User: The target is Toxin HigB-2 from Pirellulaceae, possibly one domain of the full protein. The binder is a 123-residue nanobody, and both chains are numbered sequentially from their first residue.
Target: MDGDELLYFVYLDEFQDDWKSIYSDDSDELSLWALEMLIMSDPEGPPIVAGTGGLRKVRFAIAESDQGKSGGVRVCYAYFAEYHIILMMMAYPKNRKDNLSANDKAGIKKYLAITEKWLEQKSRRKPRG
Starting nanobody: QVQLQESGGGLVQPGGSLRLSCAASGDLSSVKANGWYRQAPGHQRELVAVKFIGGGELYTESVKGRFTISRDNARKMVYLQMNSLKPEDTAVYYCNAFEYDSGSPLRPAYTYWGQGTQVTVSS

Computed backbone of the complex, before any changes:
């Protein structure tokens, strides 16, 4: 069995807006914690979406949305394993169109590449001395 | 740090019941939720039930109405009561403890795992 794990969750504004549109104020924090628990159990389980350079999509169906139906929510995130970071990028209900255009994928790829370079630079900072 | 140990697994007939236990030790002051997960051979681990420190509960659809998660804080125990068991419930069951540090600008999250207990529902 896997041992203990520490991850840092970073939320884009789009994800936060998406999440609030899907869940009521009463349930949005508890549902978010359950989502984090799901992702932490296997952050590399979902395959990377082709053309995105690192976007992963997971189905979150453990909590019901304000839509009243258990149709599930799709959550898109990126996992920077060397830095122990999960970047939460967007969410949408299953009954919505989930096709990413080629332009969307290219934009995501550029964003993730820039983010990884920034993380690499931060991790190589040397102390004075 | 938190240590967890599951018990209560075993062989049971379809329609039967089992109660899983998860004994927790160590510093639980930062634990915000406990979860039960399961993993069958050849499958990814799935989250089955969550019990939050504030009293809320969430369940995956396939177990709603059949499984109940509960927590006894005084005894440092988390339980999963499993009723109306089906062959598809066969798996190794793991408990976890979830914590985060709300005082950080990043939202660090940490989870602790038990070693697992086997549940087998004979067809």
């Amino acid at each position: 069995m896997d041992g203990d794990e520490l991850l840092y969750f970073v939320y884009l504004d789009e994800f936060q807006d998406d999440w609030k549109s899907i869940y009521s104020d009463d349930s949005d924090e508890l549902s978010l914690w359950a989502l984090e628990m799901l992702i932490m159990s296997d952050p590399e389980g979902p395959p990377i979406v082709a053309g995105t350079g690192g976007l992963r999509k997971v189905r979150f169906a453990i909590a019901e949305s304000d839509q009243g139906k258990s149709g599930g929510v799709r959550v898109c995130y990126a996992y920077f394993a060397e830095y122990h970071i999960i970047l939460m990028m967007m969410a949408y209900p299953k009954n919505r169109k989930d096709n990413l255009s080629a332009n969307d994928k290219a934009g995501i790829k550029k964003y993730l590449a820039i983010t990884e370079k920034w993380l690499e630079q931060k991790s190589r900072r040397k102390p004075r001395g | 740090q938190v240590q967890l140990q599951e018990s209560g697994g075993g062989l049971v007939q379809p329609g039967g019941s089992l109660r899983l236990s998860c004994a927790a030790s160590g510093d639980l002051s930062s634990v915000k939720a406990n979860g039960w997960y399961r993993q069958a051979p050849g499958h990814q681990r799935e989250l089955v039930a969550v019990k939050f420190i504030g009293g809320g509960e969430l369940y995956t659809e396939s177990v709603k109405g059949r499984f109940t998660i509960s927590r006894d804080n005084a005894r440092k125990m988390v339980y999963l009561q499993m009723n109306s068991l089906k062959p598809e419930d066969t798996a190794v069951y793991y408990c976890n403890a979830f914590e985060y540090d709300s005082g950080s600008p990043l939202r660090p999250a940490y989870t602790y795992w038990g070693q697992g207990t086997q549940v087998t529902v004979s067809s």
How does the starting design sit?

Advisor: Structure prediction, not experiment, supplies both the complexes and the binding calls here, so whether any of these designs really binds is unknown. In the model, the nanobody covers a target helix running from L30 to S41 and a neighbouring strand around L6 to F9. From CDR3, F98 sits against target W33, E36, M37 and M40, and Y100 also rests on W33. Further along the loop, the backbones of R107, A109 and T111 hydrogen-bond with the backbones of target F9, L7 and E5, while R107's side chain forms a salt bridge with E36. CDR1 and CDR2 add mostly greasy contacts: A33 and V50 on M37, F52 on L30 and W33, and L58 on I62 and A63. Framework residues fill in the edge, with Y37 hydrogen-bonding to the backbone of M37 and Q44 to that of G45.

User: Start in CDR2, with V50 against target M37. Does V50T compromise recognition of the target?

Advisor: Yes, recognition is predicted to be compromised. V50 offers M37 a purely greasy surface. With T50 the model finds no dependable placement, so no new contacts can be read. Threonine is about the same size but carries a polar hydroxyl, which probably suits methionine less well. V50 stays in the baseline.

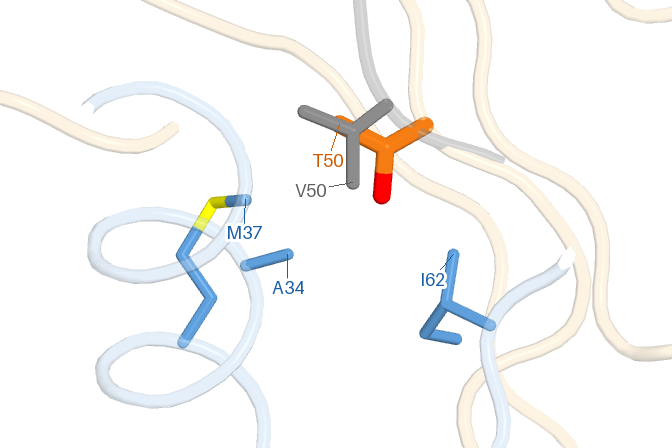
V50T, with the old side chain in gray, the new one in orange, and target residues A34, M37 and I62 in blue. Each close-up shows one of several predicted models, with close polar atoms joined by dashes; the text counts only contacts that most of the models share.

User: Now the end of CDR3, where Y110 lies against target L6. Is the Y110K mutant worse at binding than the baseline?

Advisor: No, the two are predicted to be comparable. K110 still packs against L6, presumably through the greasy part of its long chain, so losing the aromatic ring seems to cost little. With no gain, the baseline keeps Y110.

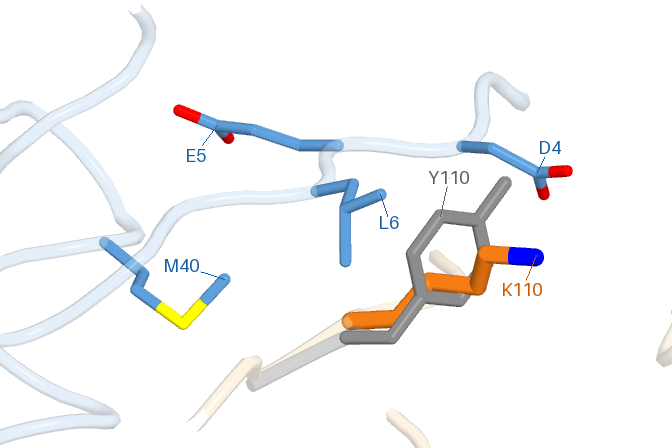
Y110K, shown with target residues D4, E5, L6 and M40.

User: Back to CDR2. G54 has no side chain and no steady contact with the target. Would G54N tighten or loosen the grip?

Advisor: Tighten it, according to the prediction. The contacts don't explain why, because N54 makes no steady contact with the target either. G54N is carried forward into the baseline.

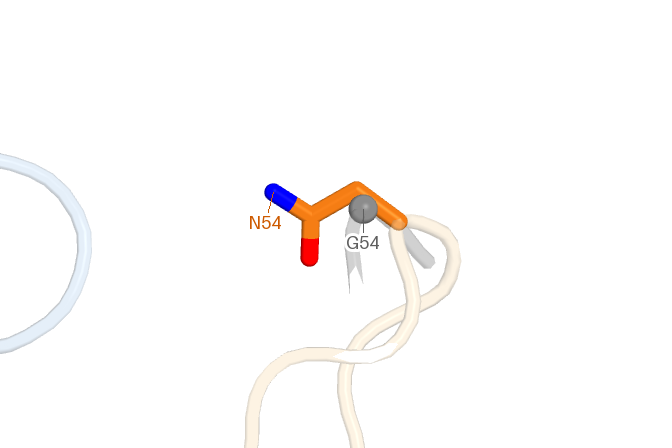
G54N, where no target residue is close enough to be drawn.

User: Two residues along, G56 also lacks a steady target contact. Does G56D compromise recognition?

Advisor: No, recognition is predicted to improve. D56 now packs against target L30, where glycine offered nothing. The added contact may be what helps, though an acid is not an obvious partner for leucine. G56D joins G54N in the baseline.

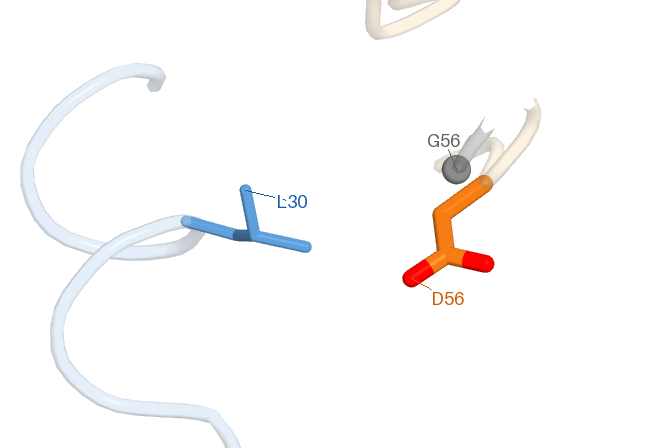
G56D, shown with target residue L30.

User: In CDR3, R107 packs on target F9 and Y11, bridges to E36, and shares a backbone hydrogen bond with F9. Is the R107V mutant worse at binding than the baseline?

Advisor: No, they're predicted to be comparable, which is surprising. V107 has no charge to offer E36, the backbone hydrogen bond with F9 disappears, and only a faint touch on Y8 remains. The lost contacts would suggest a penalty, and nothing in the model explains its absence. R107 stays.

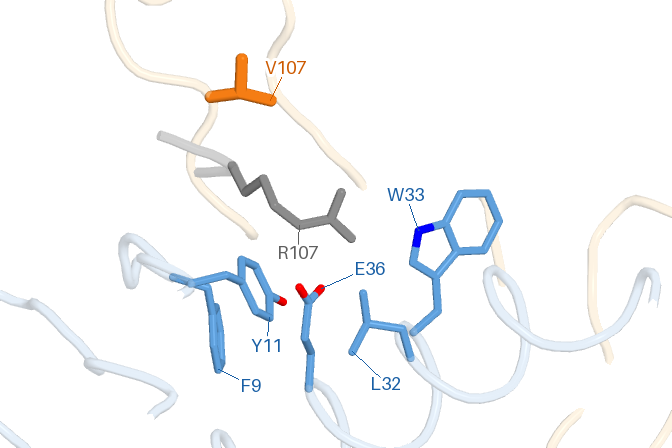
R107V, shown with target residues F9, Y11, L32, W33 and E36.

User: Y59, in CDR2, only grazes target I62. Would Y59F tighten or loosen the grip?

Advisor: Loosen it, the model suggests. F59 still grazes I62 and brushes A61 as well, so the contacts don't account for the drop. The only chemical change is the loss of tyrosine's hydroxyl, which may matter in some way the contacts don't show. The baseline keeps Y59.

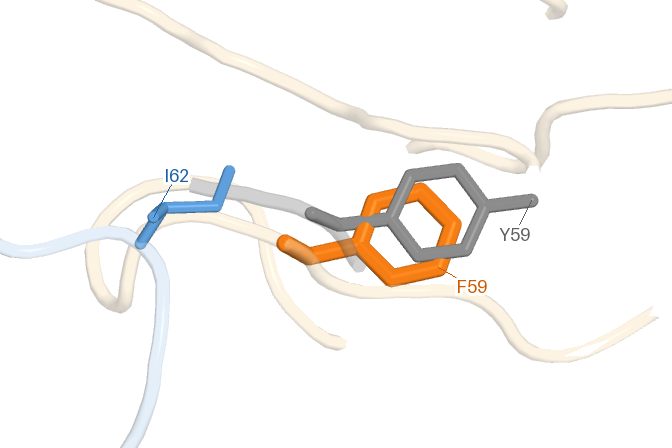
Y59F, shown with target residue I62.

User: Y110 again, this time with a smaller ring. Does Y110H compromise recognition?

Advisor: No, recognition is predicted to be unaffected. H110 keeps the packing on L6 and adds some on E5, yet there is no gain. Like Y110K, this suggests that the position tolerates different side chains as long as they still cover L6. Y110 remains.

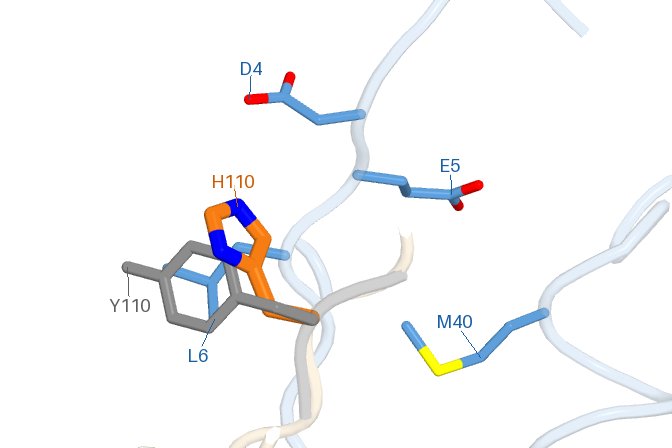
Y110H, shown with target residues D4, E5, L6 and M40.

User: In the baseline, N54 just brushes target L30. Is the N54V mutant worse at binding than the baseline?

Advisor: Yes, it's predicted to be worse. V54 loses that light touch, and new packing between the binder's L58 and target E64 doesn't make up for it. A greasy side chain with no steady partner is probably a poor trade for a polar one. N54 stays.

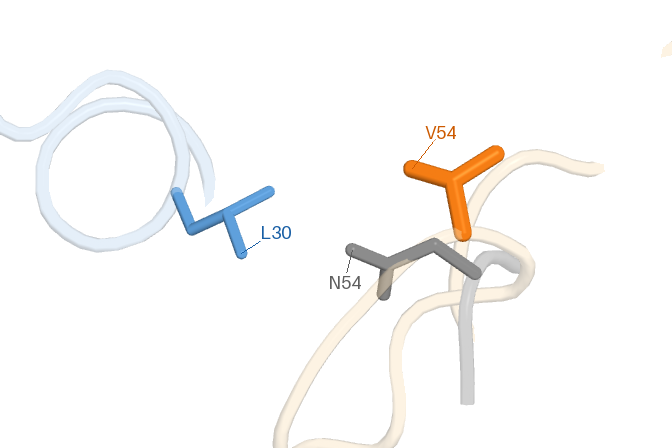
N54V, shown with target residue L30.

User: Y59 once more, now with a long, charged side chain. Would Y59R tighten or loosen the grip?

Advisor: Loosen it, by the model's estimate. R59 grazes I62 much as tyrosine does, so the contacts again say little. A positive charge beside isoleucine has no obvious partner, which may be part of the cost. With Y59F also predicted to be worse, tyrosine looks like the better choice, and it stays.

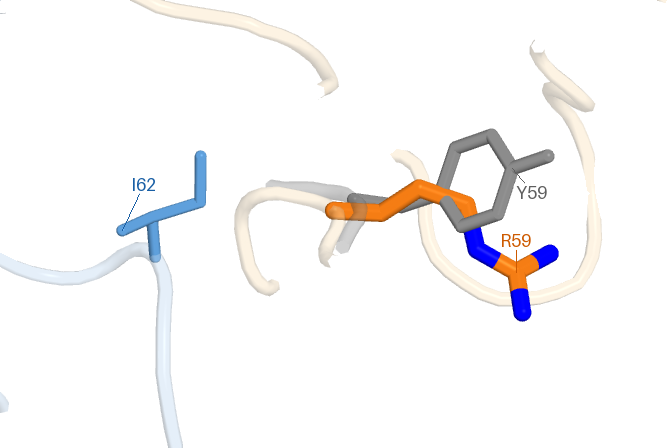
Y59R, shown with target residue I62.

User: Near the end of CDR3, T111 shares a backbone hydrogen bond with target E5 and packs on M40. Does T111P compromise recognition?

Advisor: Yes, and the predicted loss is large. The model no longer places the mutant with confidence, so its contacts can't be read. Proline's ring stiffens the backbone, which probably disturbs a stretch that relies on backbone hydrogen bonding. T111 is kept.

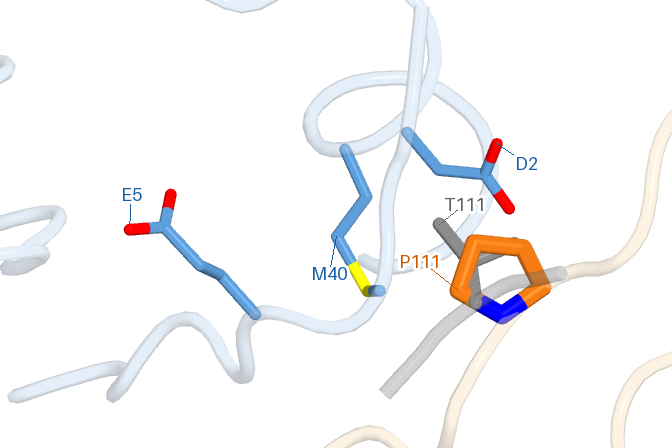
T111P, shown with target residues D2, E5 and M40.

User: A109 sits between target F9 and M40, with its backbone hydrogen-bonded to that of L7. Is the A109Y mutant worse at binding than the baseline?

Advisor: Yes, much worse in the prediction. No reliable pose emerges for Y109. Alanine is tiny and tyrosine is bulky, so the likeliest problem is a lack of room. A109 stays.

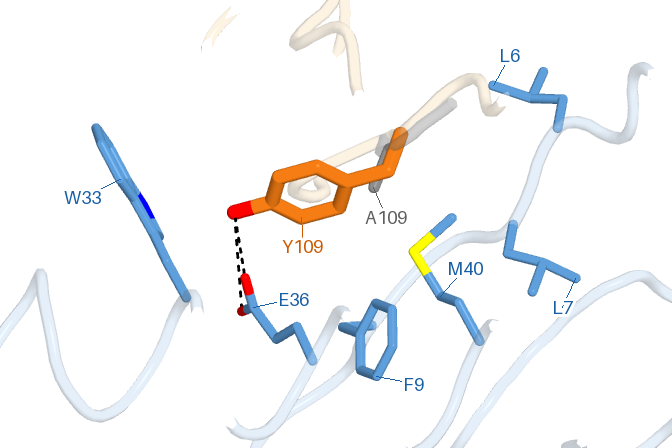
A109Y, shown with target residues L6, L7, F9, W33, E36 and M40.

User: In CDR2, L58 packs on target I62. Would L58F tighten or loosen the grip?

Advisor: Loosen it, by a wide margin in the model. The position of F58 against the target is too uncertain to interpret. Phenylalanine is just as greasy as leucine but larger, so shape is a more likely culprit than polarity. The baseline keeps L58.

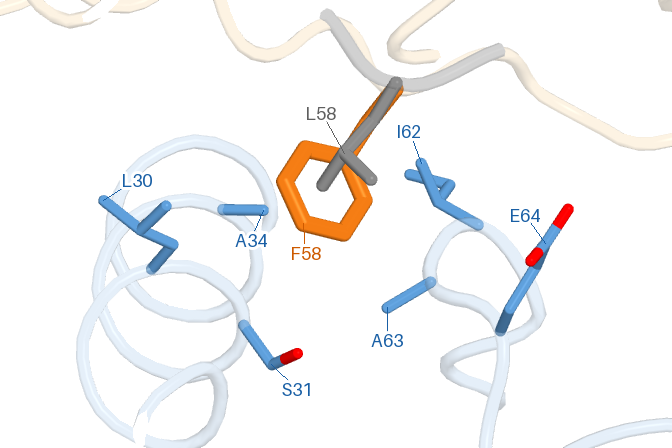
L58F, shown with target residues L30, S31, A34, I62, A63 and E64.

User: Return to A109, with a flexible, greasy side chain in place of a ring. Does A109M compromise recognition?

Advisor: Yes, severely, according to the prediction. Yet M109 keeps the backbone hydrogen bond with L7 and the packing on F9 and M40, and it adds contact with E36. Elsewhere, the binder's L58 gains packing on E64, while Y37 loses its packing on M37. More contact is not a better fit here, and the extra bulk is probably the burden. A109 stays.

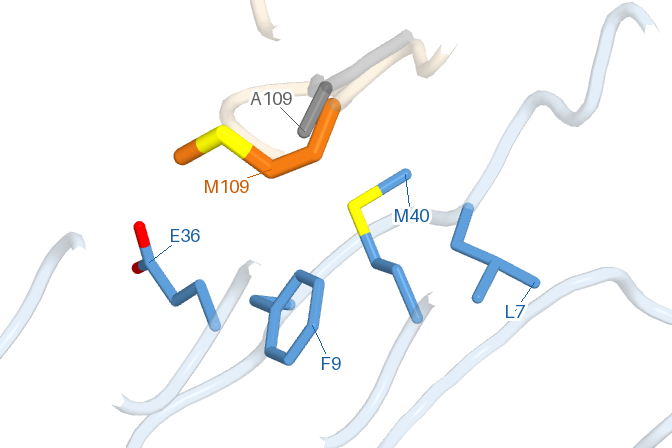
A109M, shown with target residues L7, F9, E36 and M40.

User: In CDR1, the small A33 packs on target M37. Is the A33T mutant worse at binding than the baseline?

Advisor: Yes, far worse by prediction. The model can't settle on a pose for T33. Threonine is both larger and more polar than alanine, and either change could sit badly against methionine. A33 is retained.

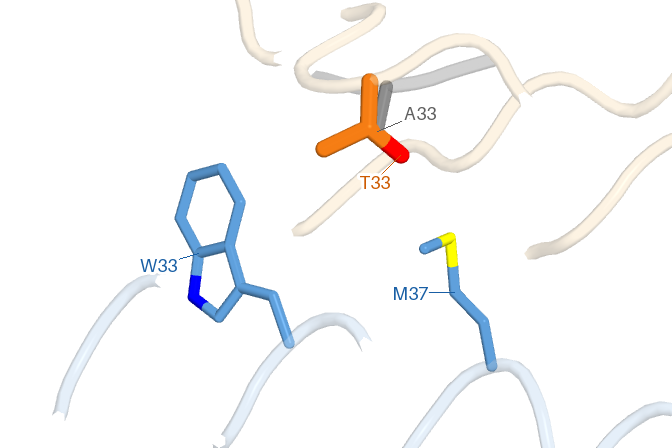
A33T, shown with target residues W33 and M37.

User: L58 again, this time trimmed to a shorter side chain. Would L58V tighten or loosen the grip?

Advisor: Loosen it, and the expected effect is large. Once more, no trustworthy pose is available to show what V58 touches. Valine is greasy but smaller than leucine, and the larger phenylalanine also did badly, so this spot seems to need leucine's particular size and shape. L58 stays.

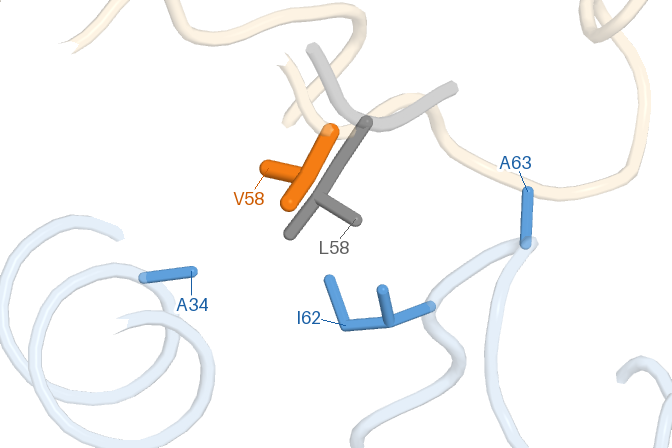
L58V, shown with target residues A34, I62 and A63.

User: F98, in CDR3, covers target W33, E36, M37 and M40. Does F98K compromise recognition?

Advisor: Yes, the predicted damage is large. The model gives no confident placement for K98. Lysine might have been drawn to E36, but it gives up the aromatic ring facing W33 and the two methionines, and that is probably the greater loss. F98 stays.

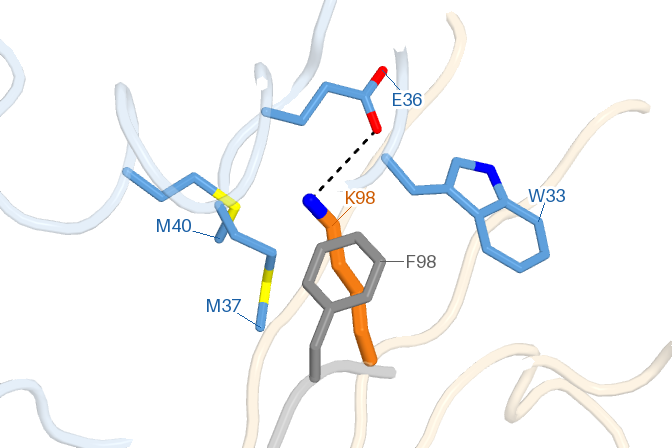
F98K, shown with target residues W33, E36, M37 and M40.

User: One more at A109, with a branched, greasy side chain. Is the A109L mutant worse at binding than the baseline?

Advisor: Yes, much worse, the model predicts. As with methionine, the backbone hydrogen bond with L7 and the packing on F9 and M40 survive, and contact with E36 is added. Leucine, methionine and tyrosine are all larger than alanine and all fare badly, which points to tight space. A109 remains.

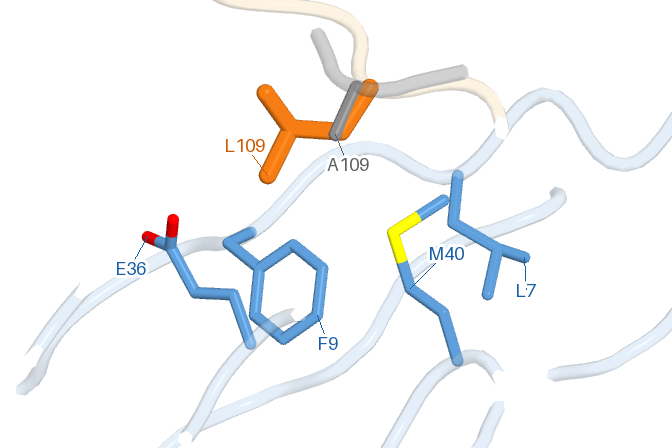
A109L, shown with target residues L7, F9, E36 and M40.

User: Y100, in CDR3, packs on target W33, with the acidic E36 nearby. Would Y100R tighten or loosen the grip?

Advisor: Tighten it, and by a large predicted margin. R100 keeps the packing on W33, extends it to E36 and forms a salt bridge there. The binder's P108 also gains packing on L6, while Y37 loses its packing on M37. Pairing a positive charge with the target's acid is the likeliest reason for the gain. Y100R is carried forward.

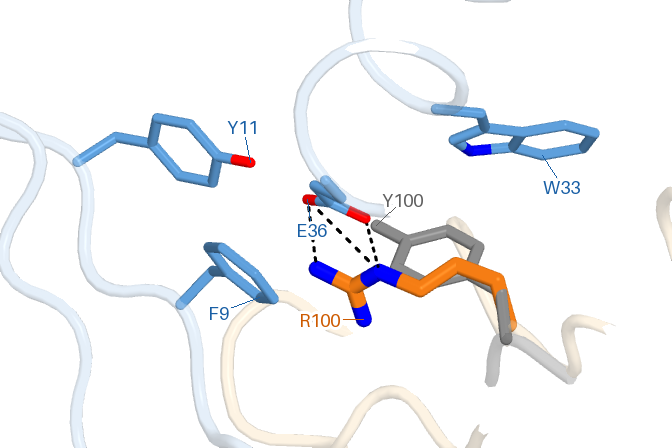
Y100R, shown with target residues F9, Y11, W33 and E36.

User: That completes the set. Which design is best overall?

Advisor: The G54N/G56D/Y100R mutant, which is predicted to bind far better than the starting design.
Final nanobody: QVQLQESGGGLVQPGGSLRLSCAASGDLSSVKANGWYRQAPGHQRELVAVKFINGDELYTESVKGRFTISRDNARKMVYLQMNSLKPEDTAVYYCNAFERDSGSPLRPAYTYWGQGTQVTVSS

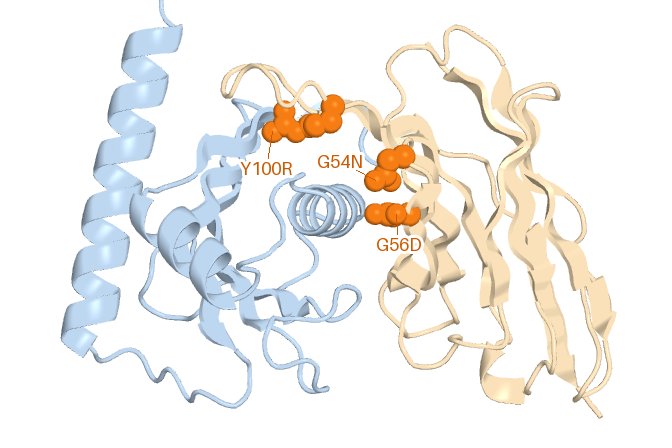
The whole final complex, with the target in pale blue, the binder in pale orange, and the side chains at G54N, G56D and Y100R as orange spheres.

User: What does this target want from a binder?

Advisor: The predictions favor a greasy core over the target's helix, framed by a few well-placed polar groups. At position 98, keep an aromatic ring over W33, M37 and M40. At 33 and 50, keep small, greasy side chains facing M37, since threonine does poorly at both. At 58, keep leucine against I62, because both a larger and a smaller greasy residue are predicted to fail.

Along the strand, the backbone contacts of A109 with L7 and T111 with E5 look central. Keep 109 as small as alanine and avoid proline at 111. Position 110 is more forgiving, with tyrosine, lysine and histidine all predicted to perform alike.

For charge, arginine at 100 is the clearest gain, since it reaches E36 while still covering W33. Valine at 107 costs nothing in the prediction, even though it gives up a salt bridge to that same E36, so a salt bridge is no guarantee of value. In CDR2, asparagine at 54 and aspartate at 56 are favored, though the reasons are less certain: N54 makes little contact, and D56 lies near the target's own acidic D28. Tyrosine at 59 is worth keeping, although its contacts don't show why.

Above all, avoid extra bulk at 109 and polar or charged swaps in the greasy core, and don't assume that more contacts mean a stronger predicted grip.